Mutating a minibinder against a RelE/ParE family toxin

The target was a type II toxin-antitoxin system RelE/ParE family toxin from a Caldilineaceae bacterium.

Target sequence: MFRLAWSKEVLNYLKDNQGLINQLELAFADLRQSSSGLPPYGIVDEGIGADHYIWRIHGHAILIRKGVDHGHPKLWSEAIKPIAPDFFE

Starting minibinder: SIKYVLVNKIKEINGKLIVKKMLVSLEEFKKLIKENPDEYFPSAIIYEDGEIDYDNTDYLMKLVRKEYSKKEKKKLDKSYKKLKKLLKKQ

Folding the sequences together gives this model.
């Protein structure tokens, strides 16, 4: 099971967007239980680097880094932004 | 050190349990639990470095109640057990 961390940017966003918290807590519960550290659902863009991906869920894009911290698998949510309609093409 | 708490705000409406999740500071959590111990149950701790801890919320409650009177501790412990049981059934 992966350990999770949310960056200061992500935490500040969630403080200002409390309505999103329930949806993300459920999604990250499923993510942390994944064997690969990749999301079981949603749109996943892995093309941005070897240890990063973007998870698109609930109208948001979340930048996630996958790695190891003190011998334990860990996922860092480094950034989050809302998705504009024209962003999808 | 502890920066935030993810909290379940709990209501019972028509025999159904309604749970709303909130992200609050540690100080705000202390106030919520003191004023309305029957309504709030912690689901996770968030530390200064952003790490999320789902496993030590019982210990958080021990820390928060440390300065409570004997009567306040008894009330909080009763409310905590009740909410824990309700959330387990849902």
């Amino acid at each position: 099971m992966f350990r999770l961390a949310w960056s200061k940017e992500v935490l500040n966003y969630l403080k200002d967007n409390q309505g999103l918290i329930n949806q993300l807590e459920l999604a990250f519960a499923d993510l942390r239980q994944s064997s690969s550290g990749l999301p079981p659902y949603g749109i996943v863009d892995e093309g941005i680097g070897a240890d990063h991906y973007i998870w698109r869920i609930h109208g948001h894009a979340i930048l996630i880094r996958k790695g190891v911290d003190h011998g334990h698998p860990k996922l860092w949510s480094e950034a989050i932004k809302p998705i504009a309609p024209d962003f999808f093409e | 050190s502890i920066k935030y708490v993810l909290v379940n705000k709990i209501k019972e409406i028509n025999g159904k349990l309604i749970v709303k999740k909130m992200l609050v500071s540690l100080e705000e959590f202390k106030k919520l639990i003191k004023e309305n111990p029957d309504e709030y149950f912690p689901s996770a701790i968030i530390y200064e470095d952003g790490e999320i801890d789902y496993d030590n919320t019982d210990y958080l409650m021990k820390l928060v109640r440390k300065e409570y009177s004997k009567k306040e501790k008894k009330k909080l412990d009763k409310s905590y057990k009740k909410l824990k049981k309700l959330l387990k059934k849902q």

Every structure and binding outcome here was computed rather than measured.

The first step, L6I/T57L, gave better predicted binding. On the binder's first strand, L6 had rested against the target's W6, and isoleucine also reached the target's I21 and E25. Binder position 57, in the second helix, made no lasting contact either way. The wider packing may have helped, but this step could not separate the two mutations. Both were kept, making this design the parent for the next step.

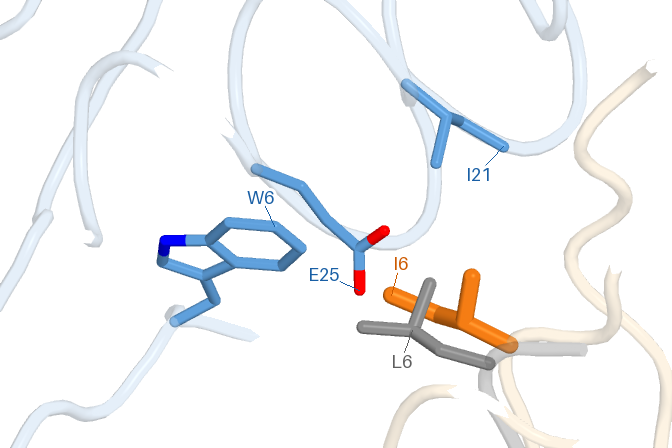
L6I beside target W6, I21 and E25, with the old side chain in gray, the new one in orange and target residues in blue. Here and below, any dashes link polar atoms that lie close in one sampled model; only those that persist from model to model count as bonds in the text.

Compared with that parent, K21A ranked higher for predicted binding. The lysine, on the binder's second strand, had lain against target I21, N22 and E25, forming a salt bridge with E25. Alanine gave up E25 but kept the other contacts, and binder Y54 regained a contact with target L4 that the first step had lost. A small side chain probably let the surfaces fit together more easily. K21A was carried forward.

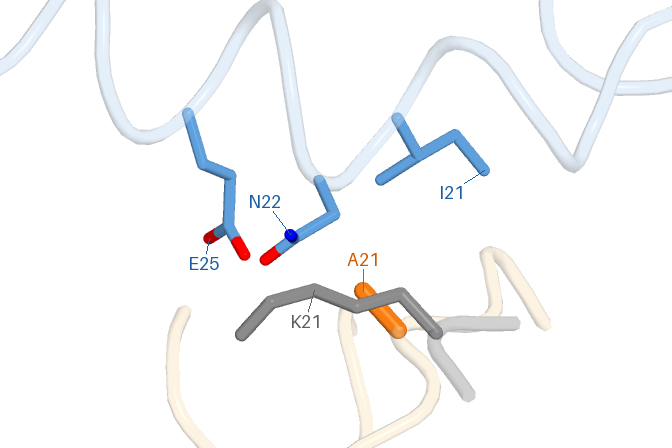
K21A with target I21, N22 and E25.

For I6V/I46L/E51K, the forecast was a severe impairment. In the parent, binder I6 and I46 both touched target W6, while binder E51 paired with target K74 and sat near the like-charged target D69. The variant could not be placed reliably on the target. Reshaped hydrophobic packing or the charge reversal could each have been responsible, and the parent stayed.

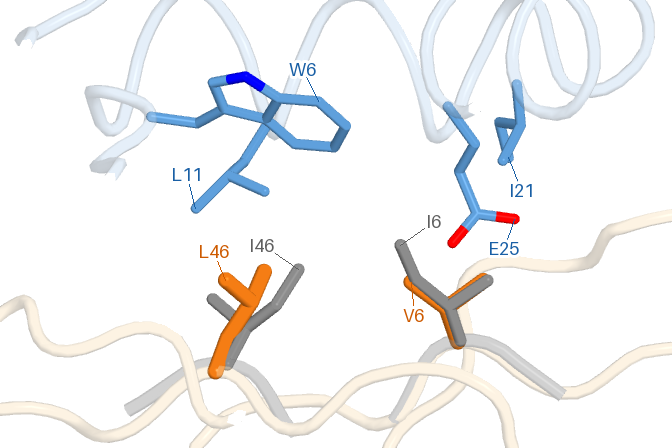
I6V and I46L overlaid on the parent's pose, with target W6, L11, I21 and E25.

K20T/S43T left predicted binding about where it was. Binder S43, on the third strand, hydrogen-bonded to target E25, and threonine, which also has a hydroxyl, preserved that bond. Binder position 20 had no consistent partner before or after. The pair was not adopted.

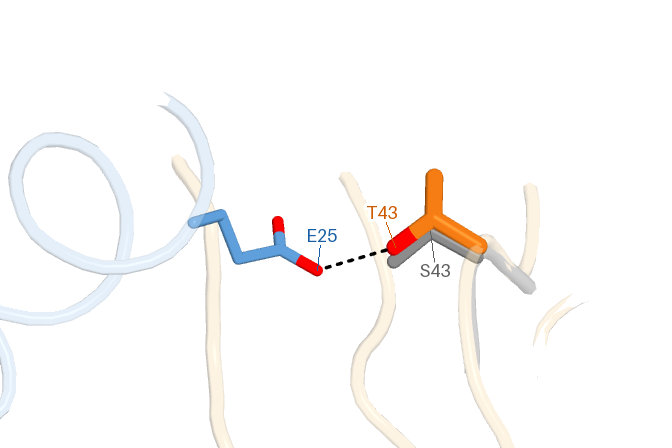
S43T with target E25.

With Y4P/S43G/Y54S built in, the binder was expected to be a far looser partner. Binder Y4 had covered target L11 and K15, which proline no longer did. Glycine removed the hydroxyl that bonded to target E25. The binder's loop residue Y54 had leaned on target L4 and R32, whereas serine only grazed R32. A new salt bridge from binder D55 to target R32 apparently could not offset these losses, and the variant was dropped.

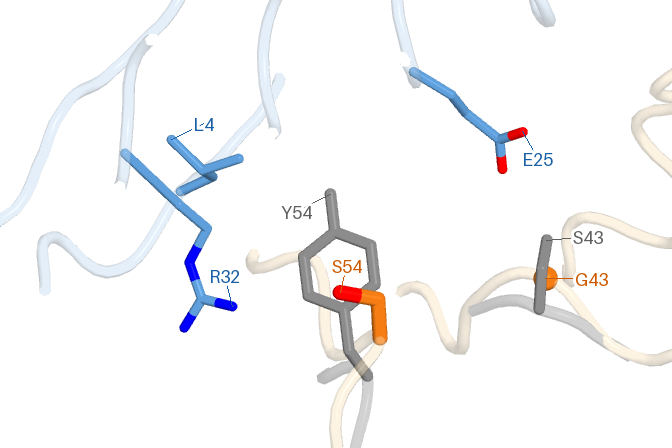
Y54S and S43G with target L4, E25 and R32.

The binder was next modified through I52T, and its predicted affinity fell. Binder I52, on the fourth strand, made a backbone hydrogen bond with target L4 and nestled against target L4 and W6. Threonine kept the backbone bond and added a hydrogen bond to W6, but lost the packing. Binder I6 also let go of target W6, and binder Y54 of target L4. A polar contact seemed a poor trade for hydrophobic burial, so isoleucine stayed.

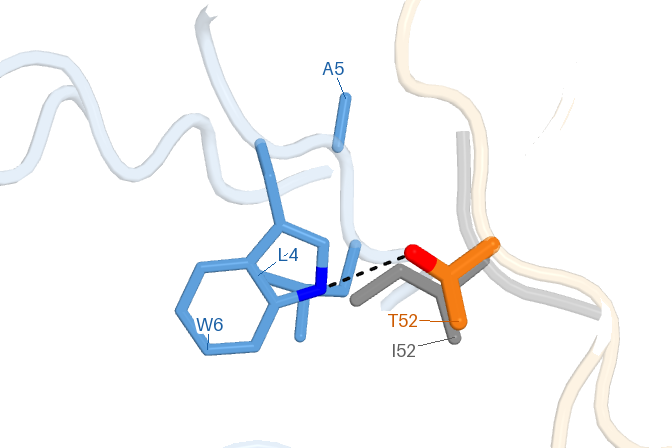
I52T with target L4, A5 and W6.

Modelling N8Y/A21N/L23Q suggested much poorer binding. Binder N8 had only brushed target E25, but binder A21 sat against target I21 and N22, and binder L23 against target L14 and K15. No dependable complex emerged. Added bulk at positions 8 and 21, or a polar group at 23, might explain that, and none of the mutations was kept.

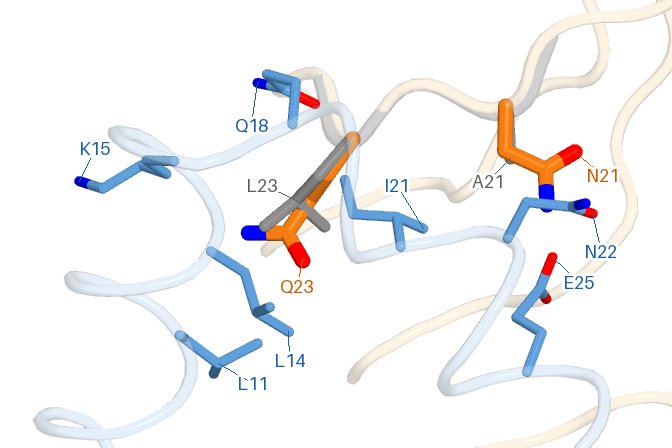
A21N and L23Q overlaid on the parent's pose, near target L14, K15, Q18, I21 and N22.

Set against the parent, L23Y ranked far lower for predicted binding. Besides its side-chain contacts with target L14 and K15, this second-strand leucine made a backbone hydrogen bond to target Q18. With tyrosine, the binder had no convincing placement, perhaps because the ring was too large to fit against the target's helix. Leucine was retained.

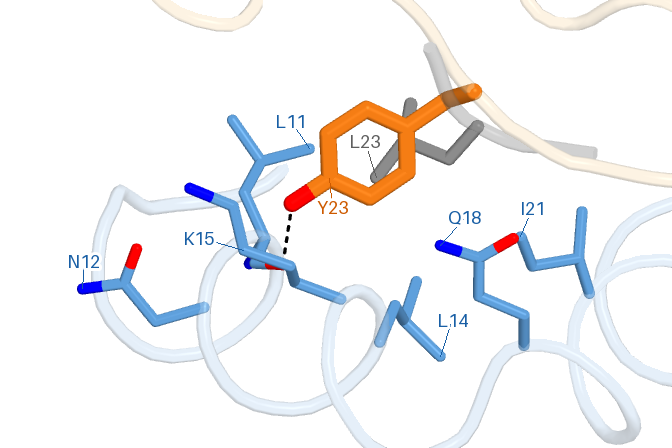
L23Y near target L11, L14, K15 and Q18.

A21V came out as a predicted impairment. Valine touched target I21 and N22 just as alanine had, so the contacts did not explain the drop. Together with the earlier gain from removing lysine, it suggested that this site had little room to spare. Alanine stayed.

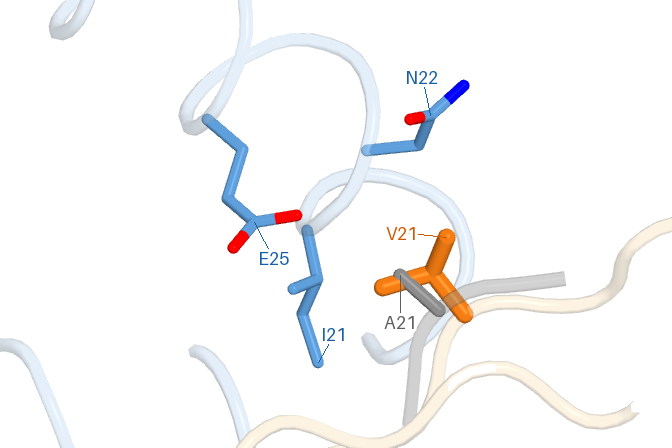
A21V with target I21, N22 and E25.

I52F made the design a much weaker binder in the model. Phenylalanine kept the backbone bond to target L4 and still lay against target L4 and W6, but contacts shifted around it. Binder I46 lost target W6 and binder I6 lost target E25, while binder L23 and E51 gained packing with target I21 and K74, respectively. The larger ring may have disturbed the overall fit, and it was discarded.

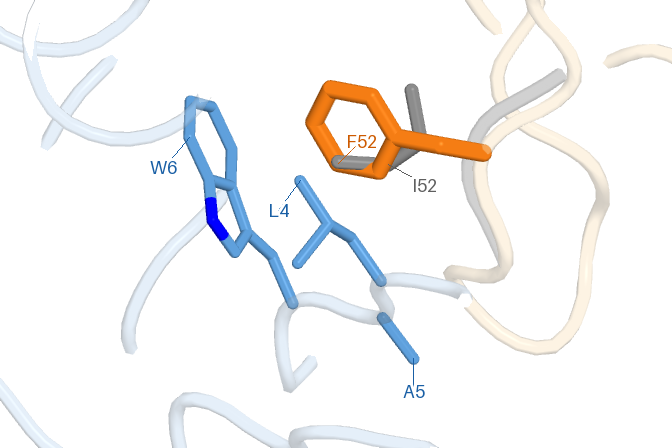
I52F with target L4, A5 and W6.

Once A44R was introduced, the binder was predicted to hold the target more loosely. Binder A44, on the third strand, had hardly reached target E25, whereas arginine lay along it and formed a salt bridge. Binder D55 also paired with target R32, but binder L23 lost its backbone hydrogen bond to target Q18. Making room for arginine may have cost more than the charge pairs returned, and the parent stood.

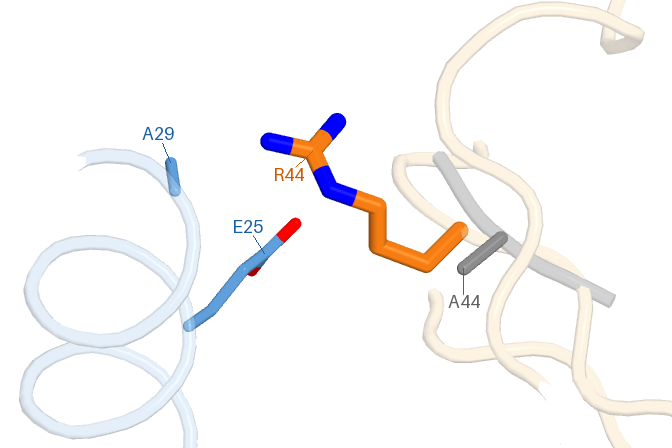
A44R with target E25 and A29.

I6L restored the binder's original leucine, and computed affinity held roughly steady. Both side chains contacted target W6 and E25. They looked interchangeable in this background, which cautioned against crediting the first step's gain to isoleucine alone. The parent kept I6.

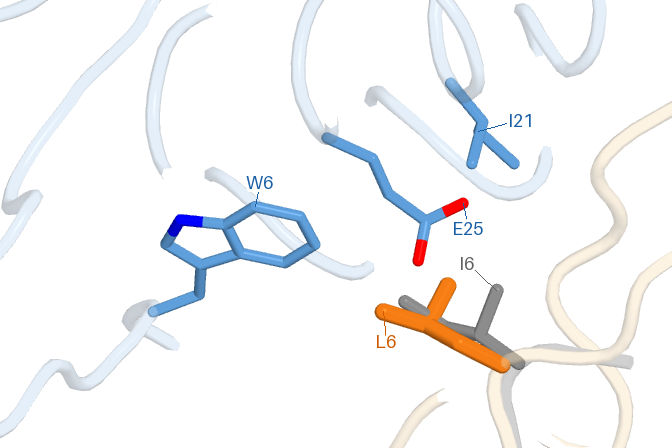
I6L with target W6, I21 and E25.

The calculations for K3E/Y68F/K73R pointed to better binding. Binder K3, on the first strand, had no regular partner, but glutamate formed a salt bridge with target K8. Backbone hydrogen bonds also appeared from binder V19 and A21 to target N22, and from binder E48 to target K8. Binder positions 68, in a loop, and 73, in the third helix, made no persistent contact before or after. The new charge pair was a plausible cause, though it was not tested alone. All three mutations entered the parent.

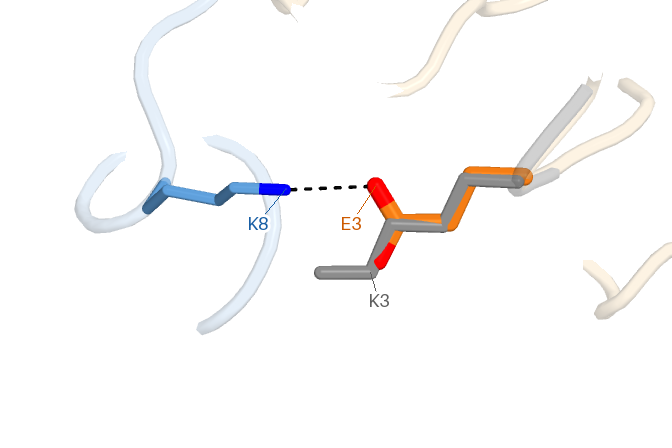
K3E with target K8.

Next to this new parent, A21P/E51R/I52F ranked far lower for modelled binding. Its position on the target was uncertain, and each mutation was suspect. Proline lacks the backbone NH that binder A21 may have offered to target N22, arginine put a positive charge where binder E51 had paired with target K74, and I52F had already done badly alone. The set was rejected.

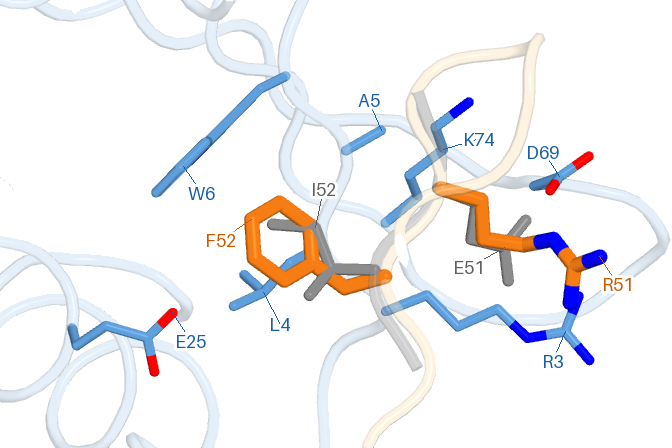
I52F and E51R near target L4, W6, D69 and K74.

E3R/E48P/Y54L was a predicted wash. Binder positions 3 and 48 lost their links to target K8, and the binder's backbone bonds to target N22 disappeared. Meanwhile, leucine at binder position 54 contacted target E25 and F28 in place of L4 and R32, and binder I6 picked up target I21. Either the new packing compensated or those polar links mattered less than they appeared to. The parent was unchanged.

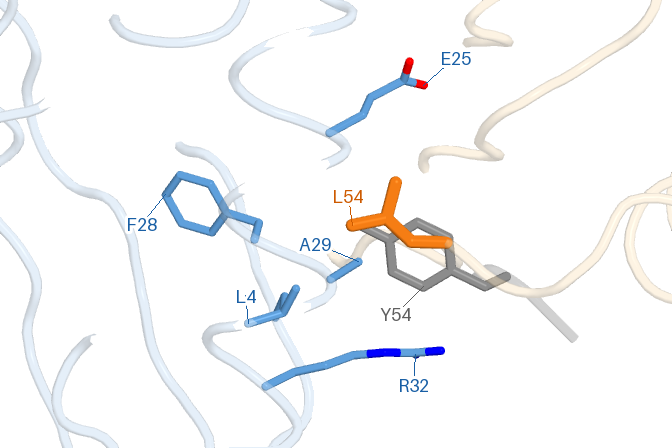
Y54L near target L4, E25, F28 and R32.

I6R left the design a far weaker predicted binder. Binder I6 had sat against target W6 and E25, and although arginine might in principle pair with that glutamate, no trustworthy complex was found. A long, charged side chain probably did not suit a site that accepted both isoleucine and leucine. It was not kept.

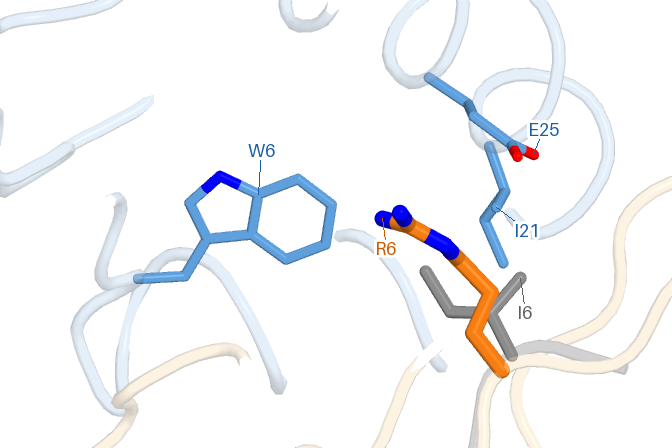
I6R with target W6, I21 and E25.

Carrying L17I/K20T, the binder was expected to be a looser partner. Both positions lay on its second strand, where residue 17 made no stable contact and threonine lost lysine's faint touch on target N22. The backbone bonds from binder V19 and A21 to N22 also vanished, hinting at a shift in the strand. K20T had been part of a neutral pair before those bonds formed, so the blame could not be assigned. Neither mutation was adopted.

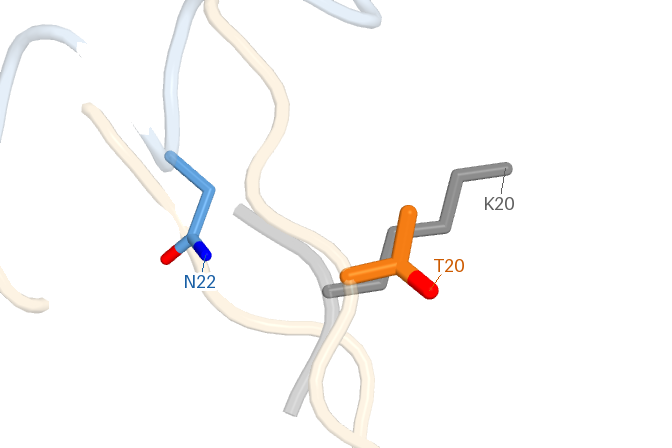
K20T with target N22.

The binder was then altered through Y4D/I6L/G50D, and its predicted affinity fell steeply. Binder Y4 had covered target L11 and K15 and hydrogen-bonded to K15, while binder G50 made a backbone hydrogen bond with target W6. The variant had no reliable bound arrangement. Since I6L alone had been neutral, the aspartates were the likelier cause, with one removing an aromatic ring and the other adding bulk and charge where the backbones met. The parent remained.

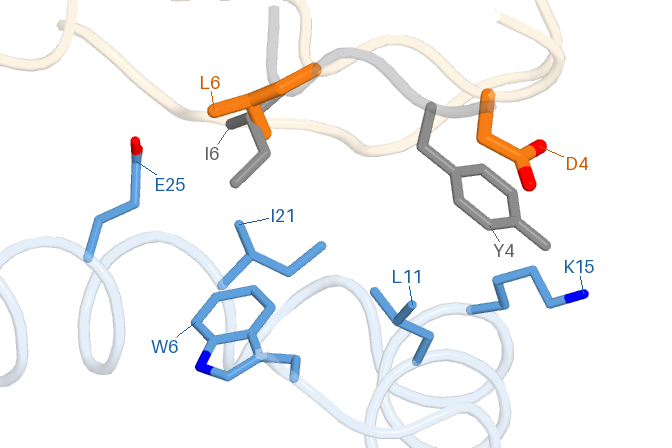
I6L and Y4D overlaid on the parent's pose, with target W6, L11, K15, I21 and E25.

The best design overall carried K3E/L6I/K21A/T57L/Y68F/K73R. It ranked far above the starting design for predicted binding, and its interface was modelled with confidence.

Final sequence: SIEYVIVNKIKEINGKLIVKAMLVSLEEFKKLIKENPDEYFPSAIIYEDGEIDYDNLDYLMKLVRKEFSKKERKKLDKSYKKLKKLLKKQ

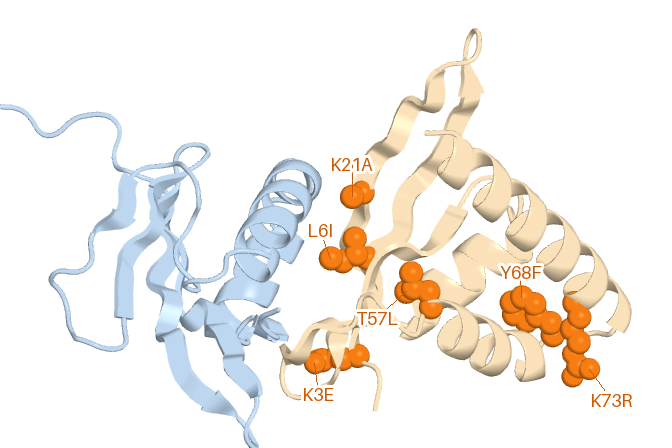
The whole final complex, with the target in pale blue, the binder in pale orange and side chains that differ from the start as orange spheres.

For this target, the predictions favored a binder that pairs its backbone at G50 and I52 with the target's strand at W6 and L4, then surrounds target W6 with medium-sized hydrophobic side chains. That meant isoleucine or leucine at binder position 6 and isoleucine at 52, alongside I46. Against the target's helix, binder position 23 did much better with leucine than with tyrosine, and position 21 did best with alanine. Binder Y4, a hydroxyl at 43 and the E51 salt bridge looked worth preserving, although, like I46, they were only changed in combination. Glutamate at binder position 3, facing target K8, was a possible bonus, and position 54 appeared to accept leucine as well as tyrosine.

The predictions disfavored extra bulk at binder positions 21, 23 and 52, a polar side chain at 52, and arginine at 6 or 44. Neither a new hydrogen bond nor a new salt bridge guaranteed better predicted binding when it came at the expense of the surrounding fit.